This site, on a transporter from Enterobacterales (the sequence may be a single domain of it), poses a problem of mixed chemistry. Leucines, isoleucines and valines lie among positively charged arginines and lysines, on a surface built from helices, strands and loops. A binder has to cover the oily parts without leaving polar groups stripped of water and unpartnered.

Target sequence: MLSVRSFFAAAEGLFTDLESRIKGKRIVVLKWDAVPVLDAGGLDAFQRFVKRLPEGCELRISNLEFQPLRTMARAGIKPIPGRLTFFPNRTAALADLIS

Starting nanobody sequence: EVQLVESGGGVVQPGGSLRLSCAASGFTFSDYNMYWYRQAAGIERELIASIFSDGYAGYVDSVKGRFTISRDNSENTMYLQMNSLRAEDTGLYYCARPREWWLILIDPNGRLDLYWGQGTLVTVSS

Here is the predicted structure of the unmutated complex.
């Protein structure tokens, strides 16, 4: 199980592992509520991961804490239609997928 | 070892009720969203209800108002109370969880990448 501290400390490795797991997926939901701090290295790894998302794959981010949200906003990170969307919580991120 | 064990299935007449249980072990149950799926003969598994780690519950339209999902984190158990059962509710009922508590993966057909139980059979017939 991935811990909060491990996710923050090893972002490059996590996103590299995720790249193989998200192949063939349409939606990927990441819950960030246990990551209170996003540093420059973590931000860079996240941005590369988003750039490399497979075609047709949407990344949904939920439960950003205040500091990571501000860090992303200051870096100019914005929703990208069909690729990157932000939600206040996992319920909102999954609401349209219960059929 | 992660285990999900469904129980409570059986034969019931239309209009009847059943309560299904999903006993979980080998992981921190309270961290995970949990799901009930069902599978009728000749049909792929379909999501019918979800319950999140915070207790939020969601239902598909065909069971809304008749089924109630719940969880007891102290007993590591999820439940599905099924009322006003119909013939079309007949099928194998599965409980499921995501592979990780922090990650949900969804394929092009809308299916979640899940860890599954073995299922419990519900037969609704007169």
């Amino acid at each position: 199980m991935l811990s909060v501290r491990s996710f923050f400390a090893a972002a490059e490795g996590l996103f590299t592992d995720l790249e193989s797991r998200i192949k063939g997926k349409r939606i990927v939901v990441l819950k960030w509520d246990a990551v209170p701090v996003l540093d420059a290295g973590g931000l860079d790894a996240f941005q590369r991961f988003v750039k490399r998302l497979p075609e047709g794959c949407e990344l949904r981010i939920s439960n950003l804490e205040f500091q990571p949200l501000r860090t992303m906003a200051r870096a100019g990170i914005k929703p990208i239609p069909g690729r990157l969307t932000f939600f206040p919580n996992r319920t909102a991120a999954l609401a349209d997928l219960i059929s | 070892e992660v285990q999900l064990v469904e129980s409570g299935g059986g034969v019931v007449q239309p209009g009847g009720s059943l309560r299904l249980s999903c006993a979980a072990s080998g992981f921190t149950f309270s961290d995970y969203n949990m799901y009930w799926y069902r599978q009728a003969a000749g049909i792929e598994r379909e999501l019918i209800a979800s319950i999140f780690s915070d207790g939020y519950a969601g239902y598909v339209d065909s069971v809304k108002g008749r089924f109630t999902i719940s969880r007891d984190n102290s007993e590591n158990t999820m439940y599905l109370q099924m009322n006003s059962l119909r013939a079309e509710d007949t099928g194998l009922y599965y409980c499921a969880r995501p592979r990780e508590w922090w990650l949900i993966l969804i394929d092009p057909n809308g299916r979640l990448d899940l860890y599954w139980g073995q299922g419990t059979l519900v037969t609704v017939s007169s």

All structures and outcomes here are computed predictions, and none has been checked by experiment. Each variant is made from the running best, initially the starting nanobody, and compared with it.

## Variant 1: Ile106 to Val

Binder Ile106, in the CDR3 loop, hydrogen-bonds to the backbone of target Arg26 and Ile27, while its side chain rests against target Ile27 and Leu97. Predicted binding after the swap to Val is, tentatively, unchanged.

Valine loses Leu97 but keeps the rest, so a smaller branched side chain apparently suffices. The swap is not kept.

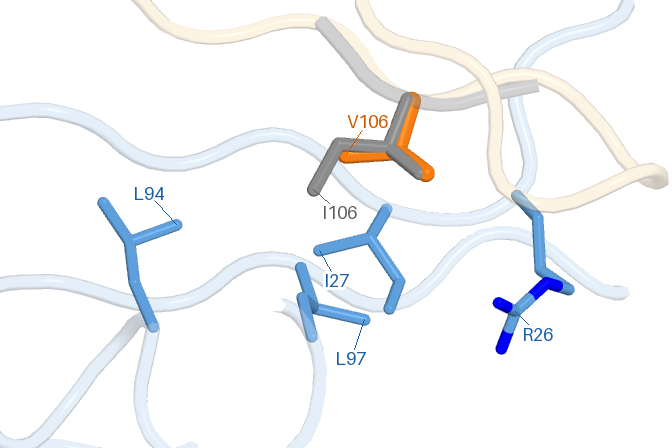
Ile106 to Val, with the old side chain gray, the new one orange, and target Arg26, Ile27, Leu94 and Leu97 blue. The close-ups each come from a single predicted structure, whose polar contacts are dashed; a bond that most other predictions lack is treated as absent in the text.

## Variant 2: Trp101 to Pro

In CDR3, Trp101 touches target Met1 and makes a backbone hydrogen bond to target Arg90. In the prediction, swapping it for Pro seems not to matter for binding.

Proline keeps the hydrogen bond and gives up Met1, suggesting that the large ring contributes little. Trp101 stays.

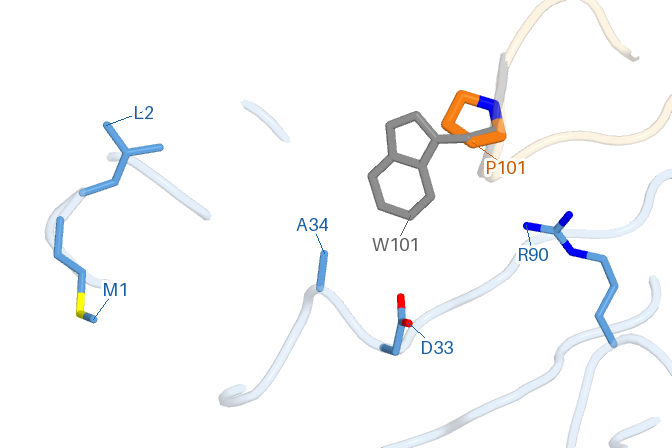
Trp101 to Pro, with target Met1, Ala34 and Arg90.

## Variant 3: Leu105 to Val

Binder Leu105 lies against target Arg21, Lys25 and Val28. Should Val be adopted here, the target is expected to be held far more weakly.

The model cannot place this variant reliably, so its contacts are unknown. Valine may be too short to reach the hydrocarbon stems of the arginine and lysine.

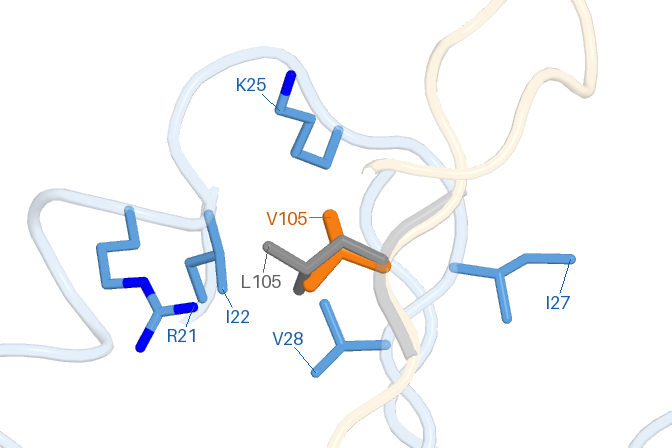
Leu105 to Val, with target Arg21, Lys25 and Val28.

## Variant 4: Positions 31, 100, 108 and 110

The binder swaps are Asp31 to Asn, Glu100 to Asp, Pro108 to Leu and Gly110 to Thr. Glu100 forms a salt bridge with target Arg21, while the others only graze target Met1, Gly24 or Arg26. In the presence of these swaps, predicted binding appears diminished.

No dependable arrangement emerges. The shorter aspartate might reach Arg21 less easily, but no swap can be singled out.

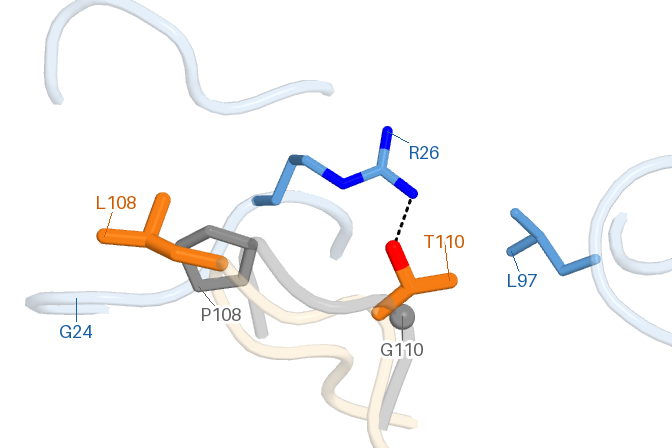
Pro108 to Leu and Gly110 to Thr, with target Gly24, Arg26 and Leu97.

## Variant 5: Ile104 to Pro

Binder Ile104 pairs its backbone with that of target Val29 and leans on target Val29 and Leu94. From what the model says, Pro here likely diminishes binding greatly.

The complex becomes uncertain. Proline lacks an amide hydrogen and fits poorly within a strand, so it plausibly disrupts the backbone pairing.

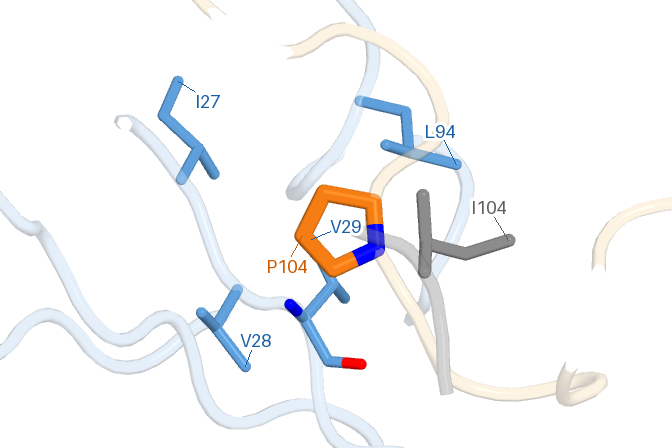
Ile104 to Pro, overlaid on the earlier design's pose, with target Ile27, Val29 and Leu94.

## Variant 6: Positions 31, 102, 106 and 109

This variant combines Asp31 to Leu, Trp102 to Phe, Ile106 to Val and Asn109 to Lys. Trp102 contacts target Leu2, Leu14, Leu18 and Leu30 and bonds to the backbone of target Lys31. Ile106 lies on target Ile27 and Leu97, Asp31 skims target Met1, and Asn109 has no lasting partner. In predicted binding, the swaps presumably leave the binder on par with the running best, which stays.

Phe102 retains Leu14, Leu30 and the backbone bond, Val106 keeps isoleucine's partners, and Leu31 and Lys109 make no steady contact. The conservative swaps seem to preserve the essentials.

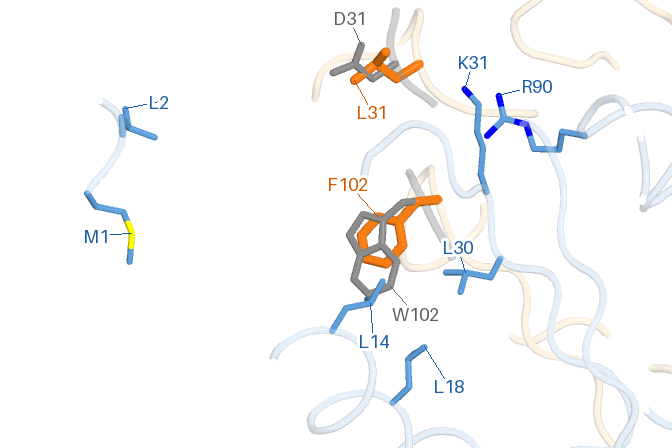
Trp102 to Phe and Asp31 to Leu, with target Met1, Leu14, Leu30 and Lys31.

## Variant 7: Ile106 to Gly

This swap removes the binder side chain that meets target Ile27 and Leu97. Computed binding afterward is, tentatively, much reduced.

The binder has no trustworthy placement. Glycine can still form backbone bonds, so lost hydrophobic contact and a floppier loop are the likelier causes.

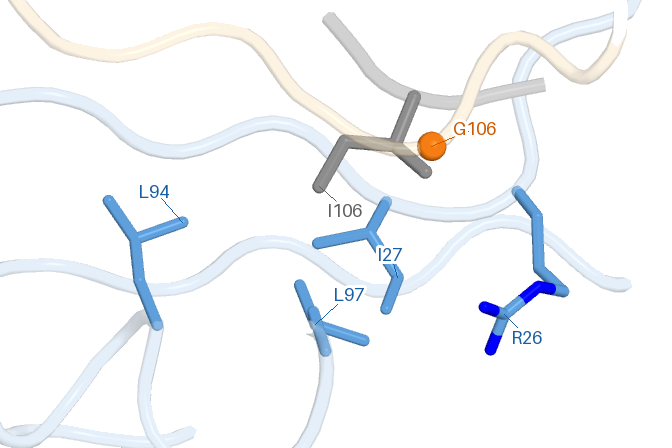
Ile106 to Gly, overlaid on the earlier design's pose, with target Arg26, Ile27 and Leu97.

## Variant 8: Ile106 to Leu

Here the side chain facing target Ile27 and Leu97 keeps its size but branches one carbon farther out. The swap seems to hurt modelled binding.

The new contacts cannot be read with confidence. Since valine is tolerated while leucine and glycine fare worse, this position may prefer branching at the beta carbon, next to the backbone, which favors an extended strand.

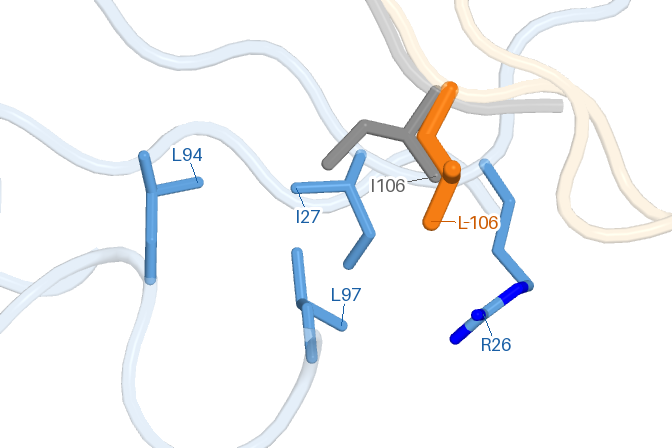
Ile106 to Leu, with target Ile27, Leu94 and Leu97.

## Variant 9: Positions 50, 105, 106 and 108

The swaps are Ser50 to Asp, Leu105 to Gln, Ile106 to Val and Pro108 to Leu. Leu105 and Ile106 cover target Val28, Ile27 and their neighbors, while Ser50 brushes target Ile98 and Pro108 target Gly24 and Arg26. Should these swaps be adopted, the target is predicted to be held much more weakly.

The model settles on no clear complex. A polar glutamine at 105 is a reasonable suspect, though this variant does not isolate it.

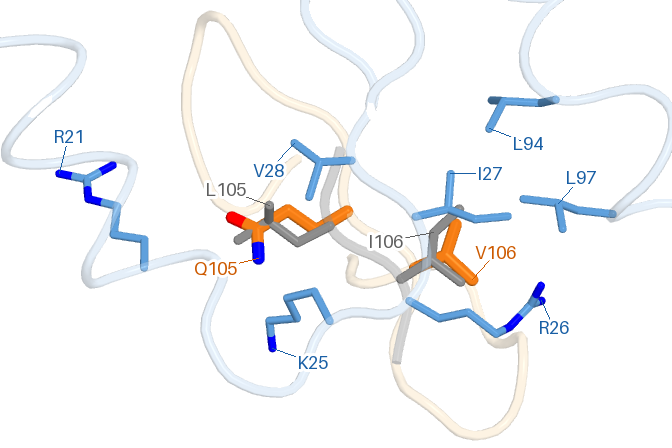
Ile106 to Val and Leu105 to Gln, with target Arg21, Lys25, Ile27 and Val28.

## Variant 10: Asn33 to Asp

Asn33, in the binder's CDR1, sits against target Arg90. With Asp in its place, predicted binding appears greatly enhanced, and this variant becomes the running best.

Aspartate keeps the contact and adds a salt bridge to Arg90. Its shape is nearly that of asparagine, so the gain probably comes from its negative charge.

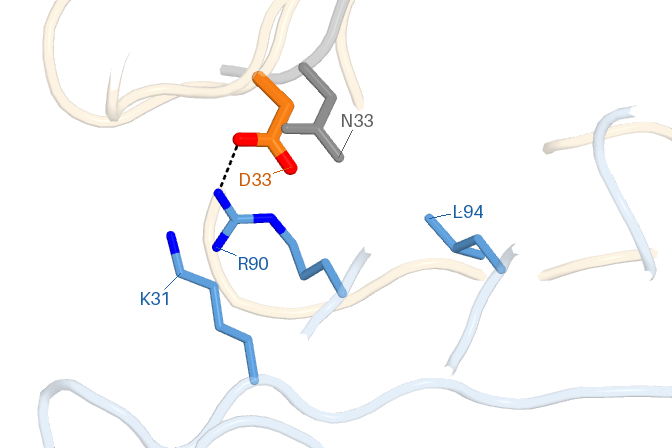
Asn33 to Asp, with target Lys31, Arg90 and Leu94.

## Variant 11: Positions 52, 54, 57 and 102

Phe52 to Asp, Asp54 to Gly and Ala57 to Thr, all in CDR2, come with Trp102 to Gly. Phe52 covers target Arg90, Thr91 and Leu94, Asp54 grazes Arg90, and Ala57 has no stable contact. Trp102 now meets target Phe7, Leu14, Leu18 and Leu30. According to the model, the combination likely enhances binding, and all four swaps carry forward.

Asp52 hydrogen-bonds to the backbone and side chain of Thr91, Gly54 and Thr57 remain peripheral, and Gly102 keeps only the backbone bond to target Lys31. Binder Asp31 gains a backbone hydrogen bond to that lysine, binder Tyr35 reaches Leu94, and binder Tyr56 shifts from Thr91 to target Asn89. The new polar bonds may outweigh the lost hydrophobic contacts.

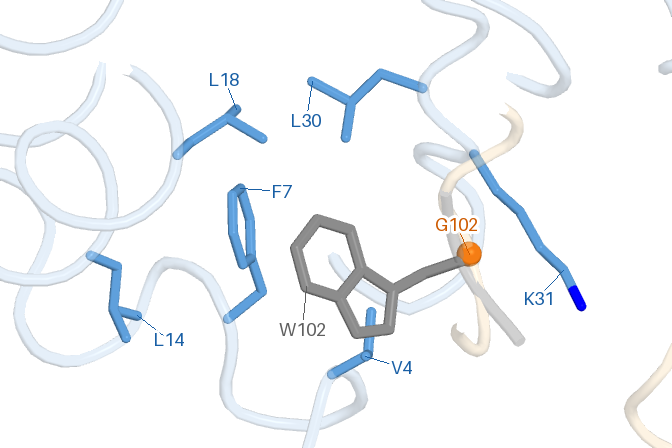
Trp102 to Gly, with target Phe7, Leu14, Leu18 and Leu30.

## Variant 12: Positions 28, 57, 106 and 110

This variant has Thr28 to Lys, Thr57 to His, Ile106 to Asn and Gly110 to Arg. Ile106 engages target Ile27 and Leu97, Thr57 skims target Thr91, Gly110 skims target Arg26, and Thr28 has no regular partner. In computed binding, the swaps presumably make the binder far inferior to the running best.

Its position on the target is unresolved. A polar asparagine would conflict with the apparent preference at 106, although the other swaps may contribute.

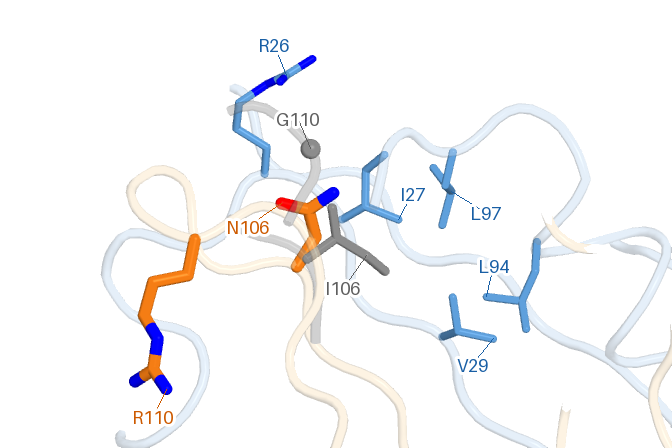
Ile106 to Asn and Gly110 to Arg, with target Arg26, Ile27 and Leu97.

## Variant 13: Positions 33, 35, 103 and 110

The binder swaps are Asp33 to Gly, Tyr35 to Ile, Leu103 to Ile and Gly110 to Arg. The old residues touch target Arg90, Leu94, Leu18 and, faintly, Arg26, respectively. Predicted binding after these swaps is, tentatively, sharply reduced.

There is no reliable structure to inspect. Glycine cannot form the salt bridge to Arg90, which could account for part of the loss.

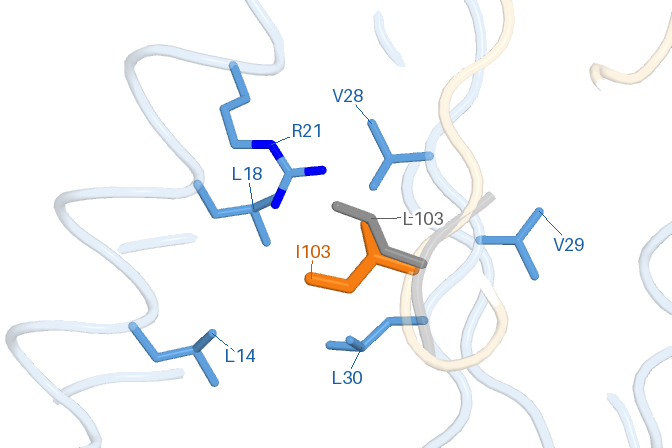
Leu103 to Ile, with target Leu14, Leu18 and Arg21.

## Variant 14: Positions 53, 54, 58 and 110

Ser53 to Arg is joined by Gly54 to Glu, Gly58 to Ala and Gly110 to Arg. Ser53 hydrogen-bonds to target Lys31 and Arg90, while the glycines make only glancing contacts. This set seems to hurt predicted binding severely.

Arg53 puts a positive charge near target Lys31. Glu54 forms a salt bridge with that lysine but also approaches the target's own Asp33. Arg110 gains contacts with target Asp96 and Leu97, yet binder Asp31 and Asp52 lose hydrogen bonds, and the side chain of binder Ile104 leaves target Val29. Like-charge repulsion may outweigh the gains.

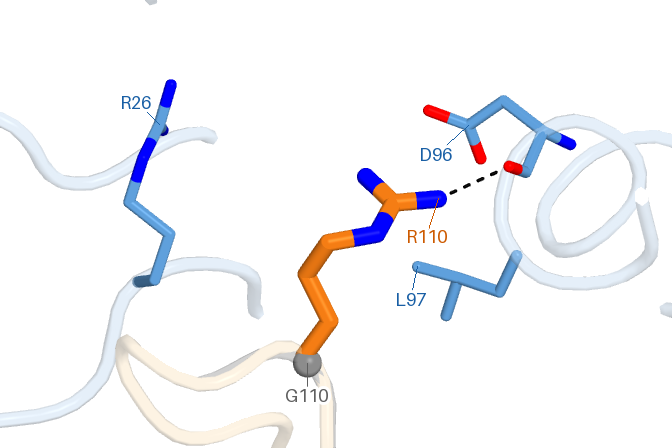
Gly110 to Arg, with target Arg26, Asp96 and Leu97.

## Variant 15: Tyr35 to Ala

Tyr35, in CDR1, rests on target Leu94. Should Ala replace it, the target is expected to be held far more weakly.

Alanine makes no lasting contact, binder Asp52 loses its bonds to target Thr91, and binder Asp31 its bond to target Lys31. New contacts, including binder Leu47 with Leu94 and binder Asp33 with Lys31, apparently fail to compensate. The ring may brace the nearby polar network.

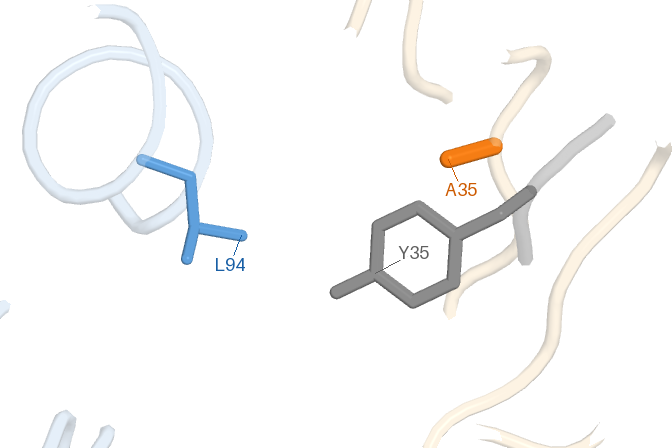
Tyr35 to Ala, with target Leu94.

## Variant 16: Gly102 to Trp

Binder Gly102 offers only its backbone bond to target Lys31. With Trp restored, modelled binding appears enhanced, giving a new running best.

Tryptophan keeps that bond and meets target Leu30, while binder Tyr56 regains target Thr91. Added hydrophobic burial probably helps, which suggests that variant 11 advanced despite its glycine at 102.

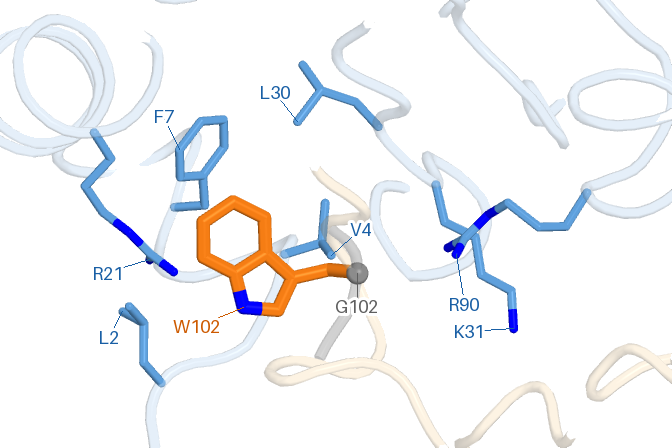
Gly102 to Trp, with target Phe7, Leu30 and Lys31.

## Variant 17: Asp33 to Phe

Binder Asp33 holds target Arg90 in a salt bridge. From what the model says, Phe here likely diminishes binding by a wide margin.

The ring spreads over target Arg90, Thr91 and Leu94, and binder Tyr35 loses Leu94. Binder Asp52 takes up a salt bridge with Arg90, but this seems a poor substitute for the original arrangement.

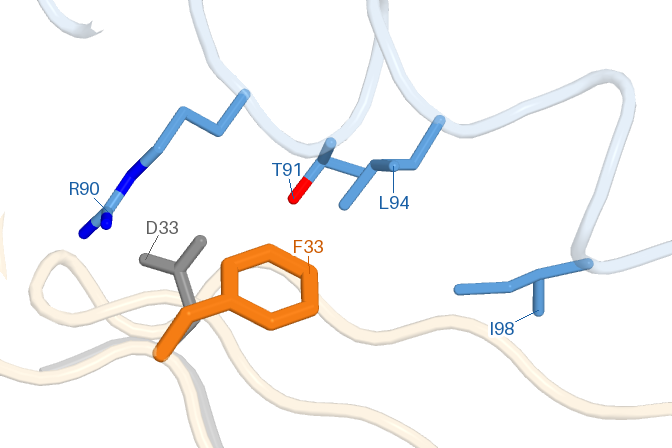
Asp33 to Phe, with target Arg90, Thr91 and Leu94.

## Variant 18: Asp52 to Phe

Binder Asp52 hydrogen-bonds to target Thr91, near the start of a helix. In predicted binding, returning it to Phe presumably makes the binder far inferior to the running best.

The ring covers target Arg90, Thr91 and Leu94 but cannot make those bonds. Binder Tyr35 loses Leu94, and binder Tyr56 loses target Asn89 and a hydrogen bond to Thr91. This single reversal supports Asp52 as a major source of the gain in variant 11, perhaps because a carboxylate suits the exposed amide groups where a helix begins.

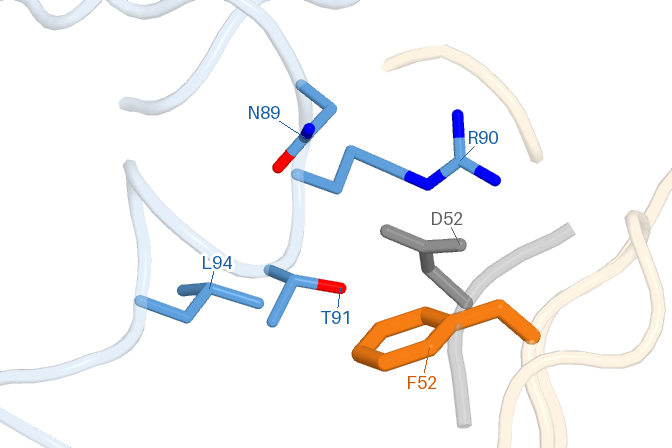
Asp52 to Phe, with target Asn89, Arg90, Thr91 and Leu94.

## The overall best design

Variant 16 ranks highest, with a confidently modelled interface and far better predicted binding than the start. It carries Asn33 to Asp, Phe52 to Asp, Asp54 to Gly and Ala57 to Thr, the last two never tested alone.

Final sequence: EVQLVESGGGVVQPGGSLRLSCAASGFTFSDYDMYWYRQAAGIERELIASIDSGGYTGYVDSVKGRFTISRDNSENTMYLQMNSLRAEDTGLYYCARPREWWLILIDPNGRLDLYWGQGTLVTVSS

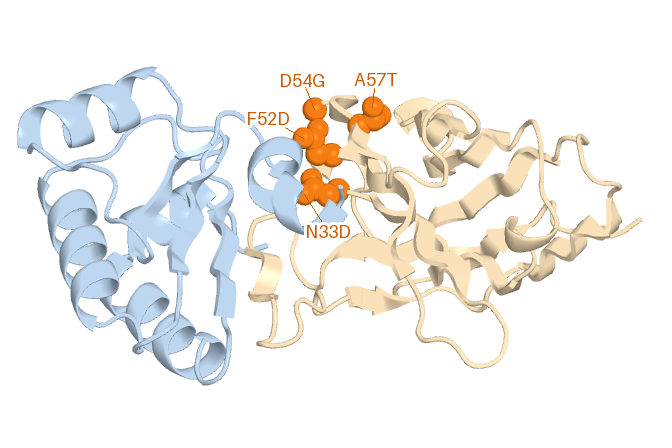
The whole final complex, with the target pale blue, the binder pale orange, and side chains that differ from the start as orange spheres.

The predictions favor a CDR3 whose backbone pairs with the target's strand through binder positions 102, 104 and 106. They prefer an aromatic ring at 102, Leu at 105, and a beta-branched Ile or Val at 106, whereas the ring at 101 looks dispensable. They disfavor Pro at 104, Val at 105, and Gly or Leu at 106.

Beside the target's last helix, they favor small acidic side chains supported by a ring: binder Asp33 for target Arg90, binder Asp52 for target Thr91, and binder Tyr35 against target Leu94. They argue against Phe at 33 or 52, against trimming 35 to Ala and, less certainly, against like charges near the target's Lys31 and Asp33.